Nanobody edits against a Bacteroidota HEAT repeat protein

The surface that the nanobody covers on its target, a HEAT repeat domain-containing protein from Bacteroidota, consists of two helical stretches and their adjoining loops. It mixes leucine, valine and proline side chains with an asparagine and several acidic residues. All structures and binding outcomes described here are computed, not measured.

Target sequence: MDLRERLSDRIHIEDIHEILRYVQGSQKRKSELYGLIFDPDETIGYQALWACSHFSADENKWLYDKQDELINEILVCKHPGKRRLLLNLLLRQPQANPPRVDFLNFCLDRMLSAKELPGVQTLCMKLGYELCRPIPELLQEYKTLLDLAEPDLLQISLRTVRKNILKKIR

Starting nanobody: QLQLVESGGGLVQAGGSLRLSCTASGSIKSGGWFRQGPGKEREFVASIYSFSDETYYADSVKGRFTISRDNAKNTLYLQMNSLKSEDTAVYYCAASRRSFAISRFPHWGKGTRVTVSS

Predicted starting complex, target first:
Amino acid sequence: MDLRERLSDRIHIEDIHEILRYVQGSQKRKSELYGLIFDPDETIGYQALWACSHFSADENKWLYDKQDELINEILVCKHPGKRRLLLNLLLRQPQANPPRVDFLNFCLDRMLSAKELPGVQTLCMKLGYELCRPIPELLQEYKTLLDLAEPDLLQISLRTVRKNILKKIR
Amino acid sequence: QLQLVESGGGLVQAGGSLRLSCTASGSIKSGGWFRQGPGKEREFVASIYSFSDETYYADSVKGRFTISRDNAKNTLYLQMNSLKSEDTAVYYCAASRRSFAISRFPHWGKGTRVTVSS
């Protein structure tokens, strides 16, 4: 299979399943698919990322050492849909302790930004929790941010995520 | 209100060094340096955070500038080496009582001028 050529055209979920079967168990093929996330053609990059987002829990462990590169792309990416998929992919990973400050600041800045899509806001709020929770000082500051946020000004999905996280911090 | 006072600015020849200090009126957990050159927008220079040993630098100063802190004195420093004419700017200290900075630091100094002559 020529992955780059295949990802140049619109794909569907059936194509993703075929791509996942093709790369399963092969470090070389997984590396090729992963590298296409960073292709200059945004269609190829987005669709490669969409395929990686469907890795099984076991295959997803292969991405655990790619976190810095994925974070770097989140910070510079201008495509809202790609950024959302990158954030979702990182949420499936164990987080660094201590967290990267630039990524923590990004998440905390965007989780309450009305300029962001609701999906990006909710993922940033969830990641903010995961990044802060291993460090008691950070977690307490994070809790204060959520407590001070006015629930009636939040989008419904974000309000639910805030409520669920605050229950965990009790 | 947290107050920030910069010092150490001045005239220096290209290739020279200068150390900026920023003294806070109280405890800070995160801070940074920013600069505004003639006719330019304010830009990020360096930052430092209490929960991490990591420091962050703009690409244009990486390897030449070093940010540091002295918690006992509530002071941030910026050591500037190998200065170039493009480093000429007003340098601003910024800080927060929080371990992170959302959007930007909430407290700012009035700035100290650095002029790099050829």

Numbering is sequential along each chain and follows no antibody scheme. Each mutant is made from, and compared with, the best design so far, called the incumbent.

The first mutant changes binder phenylalanine 51 to leucine, tyrosine 56 to alanine and isoleucine 102 to phenylalanine. Phe51 sits among target Pro99, Val101, Leu104 and Leu138, Tyr56 meets target Val101 and Asp102, and Ile102 rests on target Leu108, Asp109 and Leu145. Predicted binding is reduced. The mutant cannot be placed reliably, so lost aromatic contact and crowding at position 102 are only possible causes.

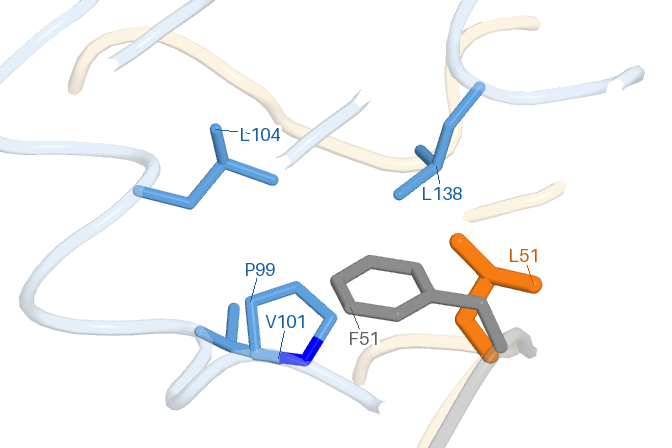
Phenylalanine 51 to leucine beside target Pro99, Val101, Leu104 and Leu138, with the old side chain gray, the new one orange and the target blue. Throughout, dashed lines are the polar contacts of just the one model drawn; a bond that most other predictions lack is treated as absent in the text.

The second changes tyrosine 49 to methionine, phenylalanine 51 to isoleucine and phenylalanine 100 to histidine. Tyr49 touches target Val101 and hydrogen-bonds to Asn105, while Phe100 lies against target Leu108, Glu141, Leu145 and, like Phe51, Leu138. The result is a large predicted loss. The arrangement is uncertain, but polar histidine may suit these leucines poorly.

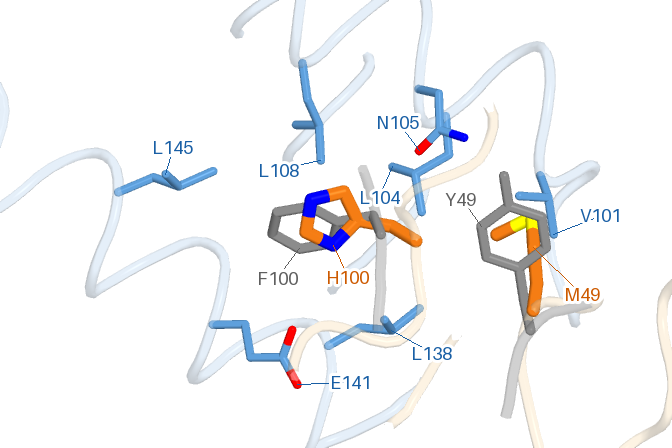
Phenylalanine 100 to histidine and tyrosine 49 to methionine, overlaid on the earlier pose, near target Asn105 and Leu108.

The third changes alanine 101 to valine and isoleucine 102 to leucine. The Ala101 backbone hydrogen-bonds to target Asn105, beside Ile102 on the Leu108 and Leu145 patch. This is a better predicted binder and becomes the incumbent. The backbone bond and leucine contacts persist, binder Ser52 gains contact with target Pro98, and Ser103 loses its side-chain bond to target Asp109. A better nonpolar fit is plausible, though neither edit can be credited alone.

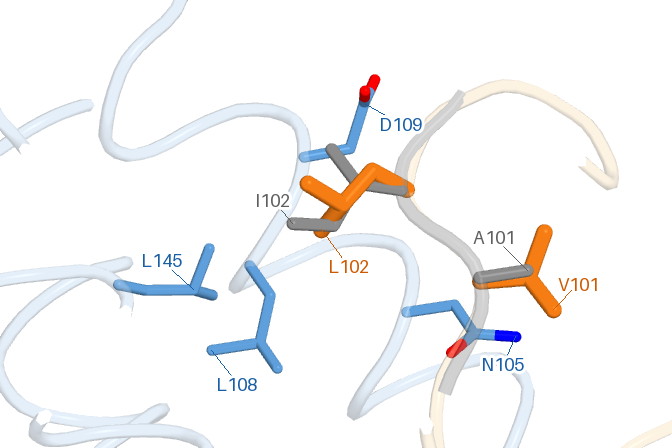
Isoleucine 102 to leucine and alanine 101 to valine, with target Asn105, Leu108, Asp109 and Leu145.

The fourth changes phenylalanine 51 to asparagine, serine 52 to isoleucine and glutamate 54 to aspartate. Phe51 occupies its nonpolar pocket, Ser52 meets target Pro98, and Glu54 grazes target Pro99, Arg100 and Val101. By the model, the mutant is far less likely to bind. No dependable complex emerges, but burying an amide among nonpolar side chains would probably be costly.

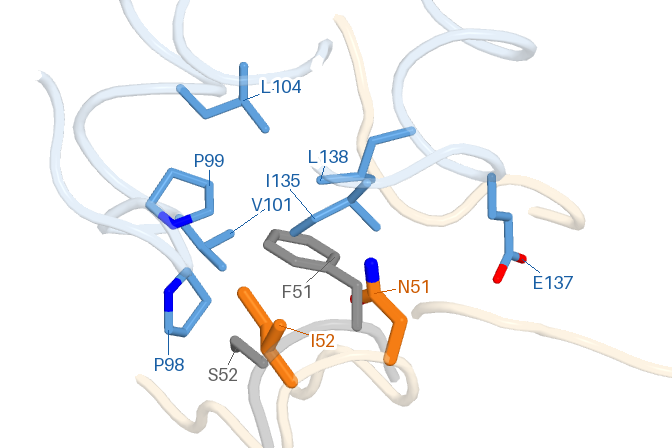
Phenylalanine 51 to asparagine and serine 52 to isoleucine, near target Pro98, Pro99 and Leu138.

The fifth changes phenylalanine 51 to tyrosine, tyrosine 56 to arginine and leucine 102 to serine. Both aromatics touch target Val101, Tyr56 also bonding to its backbone, and Leu102 covers target Leu108 and Leu145. Predicted binding is greatly reduced. The new contacts are unresolved, although each edit adds polarity where nonpolar contact may matter.

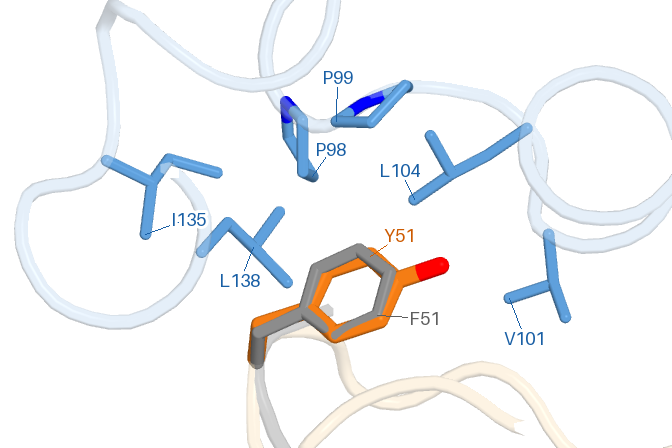
Phenylalanine 51 to tyrosine among target Pro99, Val101, Leu104 and Leu138.

The sixth changes serine 52 to asparagine, leucine 102 to glycine and serine 103 to glycine. The old residues meet target Pro98, the leucine patch and Asp109, respectively. It is a much poorer predicted binder. Asn52 still reaches Pro98, but the glycines hardly reach the target, and Phe51 loses target Leu104. Uncovering the patch and loosening the binder loop are likely costs.

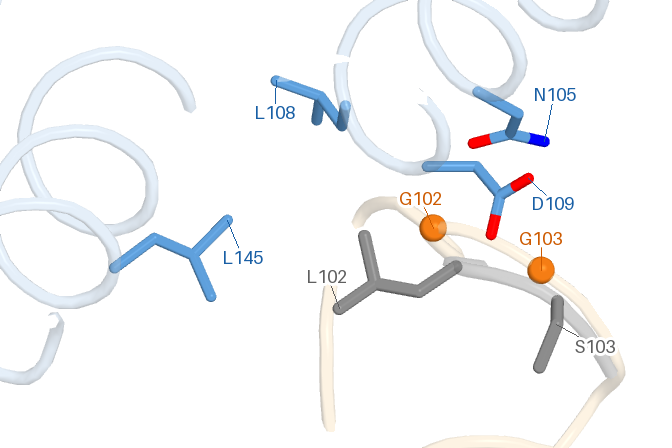
Leucine 102 to glycine and serine 103 to glycine, opposite target Leu108, Asp109 and Leu145.

The seventh changes isoleucine 28 to valine, serine 30 to alanine and serine 103 to glycine. Only Ser103 has a steady contact, a backbone hydrogen bond to target Asp109. Predicted binding is improved, and all three edits enter the incumbent. Tyr49 gains a hydrogen bond to target Asn105, while the Asp109 bond and Ser52's packing against Pro98 lapse. These contacts do not clearly explain the gain, but it suggests that Gly103 alone does not account for the preceding loss.

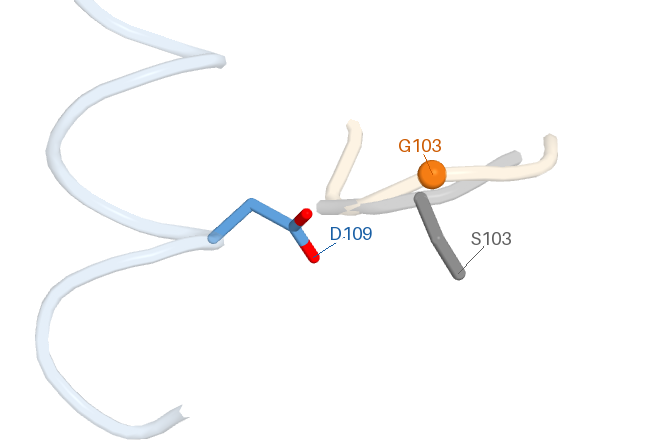
Serine 103 to glycine beside target Asp109.

The eighth changes threonine 55 to arginine and valine 101 to tyrosine. Thr55 has no lasting contact, and binder Val101 bonds through its backbone to target Asn105. A predicted loss follows. Tyr101 keeps that bond and leans on Asn105, but Tyr49's bond to the same residue disappears, perhaps disturbed by the added ring.

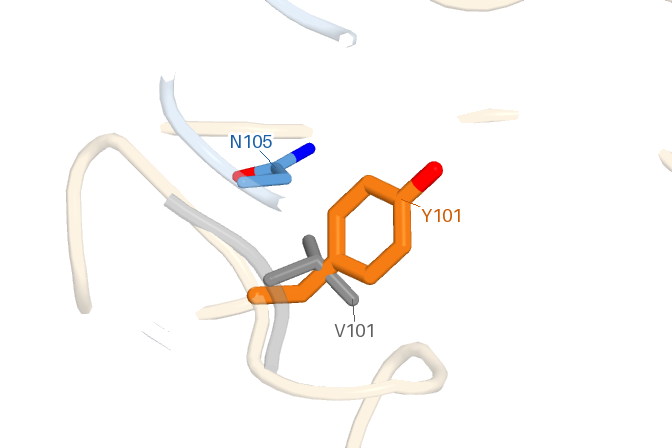
Binder valine 101 to tyrosine beside target Asn105.

The ninth changes tyrosine 49 to methionine, phenylalanine 51 to tyrosine and tyrosine 56 to methionine. All three old rings touch target Val101. The model finds this mutant much less likely to bind. Those contacts survive, but methionine lacks the hydroxyl, and both tyrosine hydrogen bonds vanish. Position 51 also loses target Ile135, and binder Val101 its bond to Asn105. The depleted hydrogen bonding probably contributes.

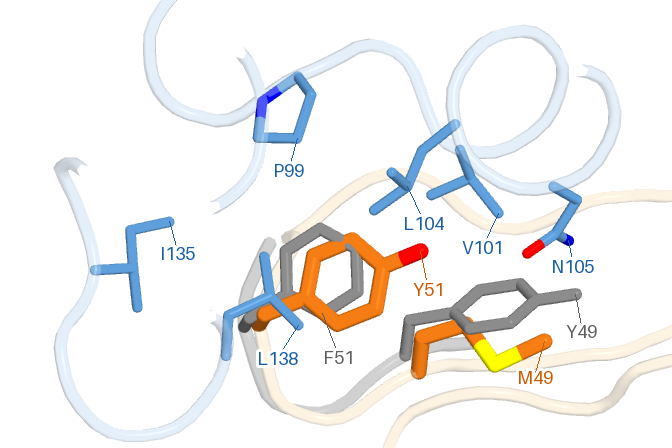
Phenylalanine 51 to tyrosine and tyrosine 49 to methionine, with target Val101, Asn105 and Ile135.

The tenth changes serine 99 to tyrosine, phenylalanine 100 to glutamine and glycine 103 to lysine. Ser99 hydrogen-bonds to target Glu141, Phe100 covers target Leu108, Glu141 and Leu145, and Gly103 skims target Asp109. The predicted loss is large. With placement uncertain, removal of a compact hydrogen-bond donor and a nonpolar ring is a tentative explanation.

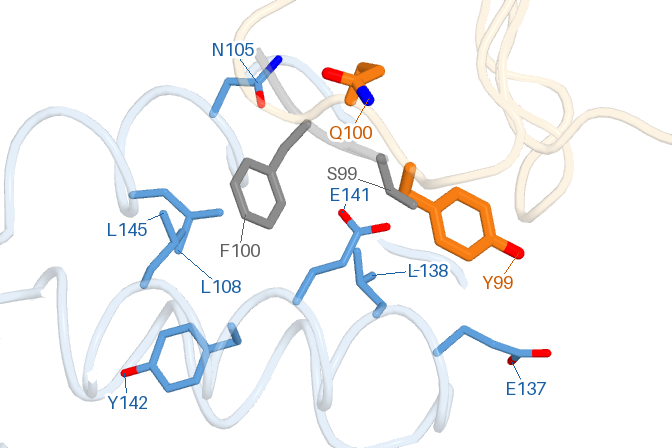
Phenylalanine 100 to glutamine and serine 99 to tyrosine, near target Leu108, Glu141 and Leu145.

The eleventh changes phenylalanine 100 to tyrosine, valine 101 to leucine and glycine 103 to arginine. These positions face the target's leucine patch, Asn105 and Asp109, respectively. Predicted binding is sharply reduced. No trustworthy pose is found, but every edit adds bulk, which this loop may be unable to accommodate.

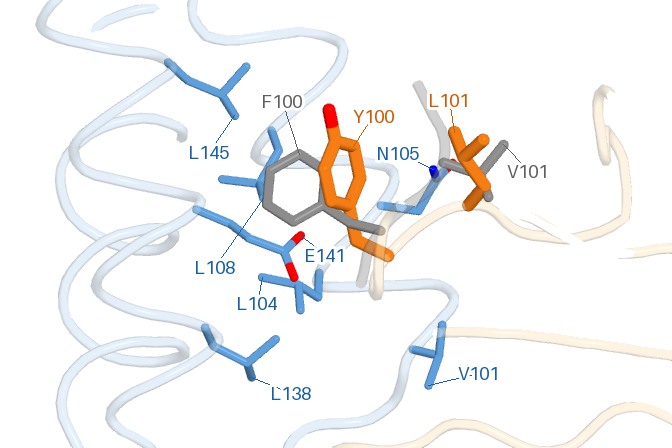
Phenylalanine 100 to tyrosine and valine 101 to leucine, facing target Asn105, Leu108 and Leu145.

The twelfth changes tyrosine 49 to isoleucine and serine 52 to tyrosine. Tyr49 engages target Val101 and Asn105, whereas Ser52 only brushes target Pro98 and Val101. This is a far poorer predicted binder. Its geometry is unsettled, but isoleucine cannot supply the bond to Asn105, and a ring at 52 may crowd the target loop.

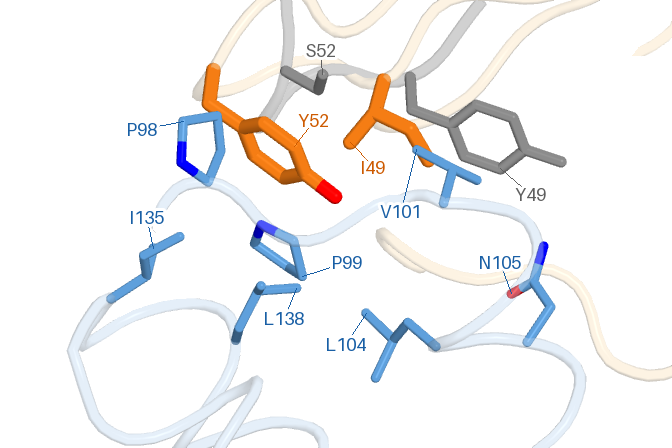
Serine 52 to tyrosine and tyrosine 49 to isoleucine, with target Pro98, Val101 and Asn105.

The thirteenth changes serine 52 to asparagine, valine 101 to proline and leucine 102 to glycine. Ser52 lies near target Pro98, binder Val101 bonds to target Asn105, and Leu102 meets target Leu108, Asp109 and Leu145. Binding is far less likely, by the model. Contacts cannot be assigned, though proline lacks a backbone amide hydrogen to donate and glycine would again expose the leucine patch.

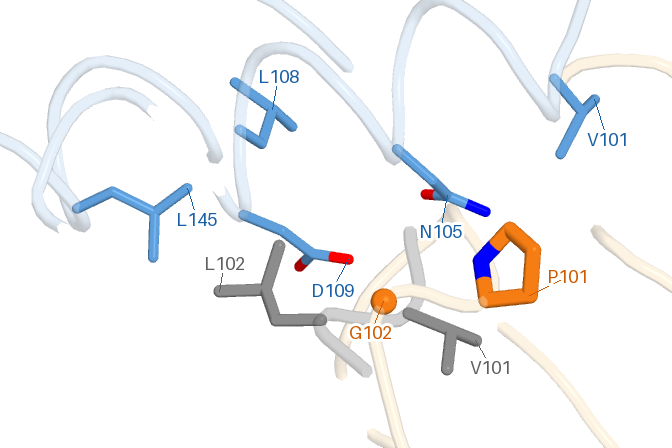
Leucine 102 to glycine and valine 101 to proline, near target Asn105, Leu108 and Leu145.

The fourteenth changes phenylalanine 51 to valine and glycine 103 to tyrosine. Phe51 contacts target Pro99, Val101, Leu104, Ile135 and Leu138, while Gly103 scarcely meets Asp109. Predicted binding is essentially unchanged, and the incumbent stays. Val51 keeps only Pro99 and Leu138, and Tyr56 no longer rests on target Val101. However, the Tyr103 backbone bonds to Asp109, Ser52 regains Pro98, and binder Glu54 and Tyr56 bond to the backbones of target Val101 and Asp102, respectively. These additions may offset the emptier pocket.

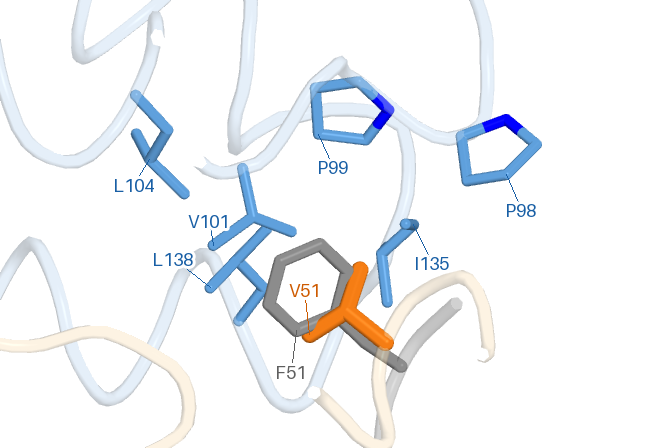
Phenylalanine 51 to valine among target Pro99, Leu104, Ile135 and Leu138.

The fifteenth changes lysine 29 to arginine and serine 52 to threonine. Lys29 forms a salt bridge with target Glu141, and Ser52 lightly touches target Pro98 and Val101. The outcome is a predicted gain, and both edits are kept. Arg29 lies against target Glu137 and pairs with both glutamates, while Thr52 settles against Pro98. Arginine's broad charged group and threonine's extra methyl could each contribute.

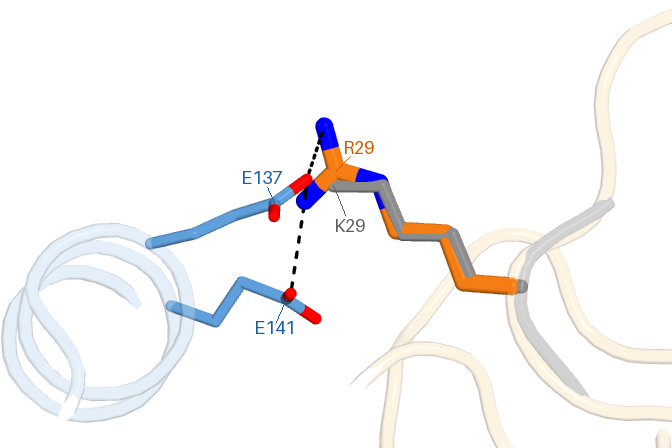
Lysine 29 to arginine with target Glu137 and Glu141.

This mutant is the best overall, a far better predicted binder than the start, with a confidently modelled interface. It carries the new residues Val28, Arg29, Ala30, Thr52, Val101, Leu102 and Gly103.

Final nanobody: QLQLVESGGGLVQAGGSLRLSCTASGSVRAGGWFRQGPGKEREFVASIYSFTDETYYADSVKGRFTISRDNAKNTLYLQMNSLKSEDTAVYYCAASRRSFVLGRFPHWGKGTRVTVSS

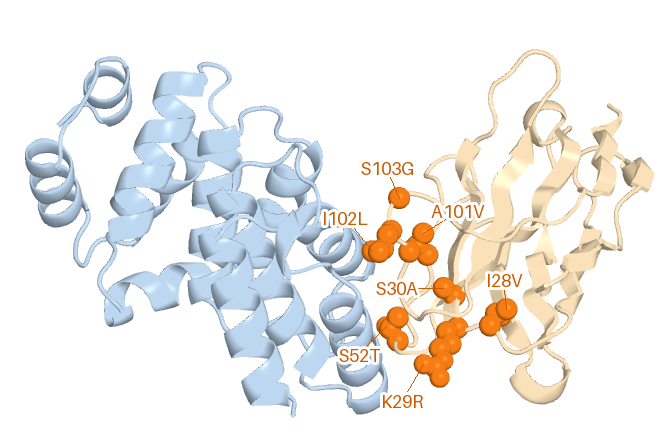
The whole final complex, with the target pale blue, the binder pale orange and side chains that differ from the start as orange spheres.

The predictions favor nonpolar cover at two sites: binder Phe51 in the pocket around target Leu104 and Leu138, and binder Phe100 and Leu102 over target Leu108 and Leu145. Around these, they favor hydrogen bonds from Tyr49 and the backbone of binder Val101 to target Asn105, from Tyr56 to the target Val101 backbone, and from a small Ser99 to target Glu141. Arginine at 29 suits the target's paired glutamates, and compact threonine at 52 suits its Pro98.

They disfavor polar replacements at binder positions 51 and 100, glycine or serine at 102, bulky residues or proline at 101, and removal of the tyrosines at 49 and 56. Valine at 51 is tolerated alongside Tyr103. Because every mutant combines edits, these single-position preferences remain inferences.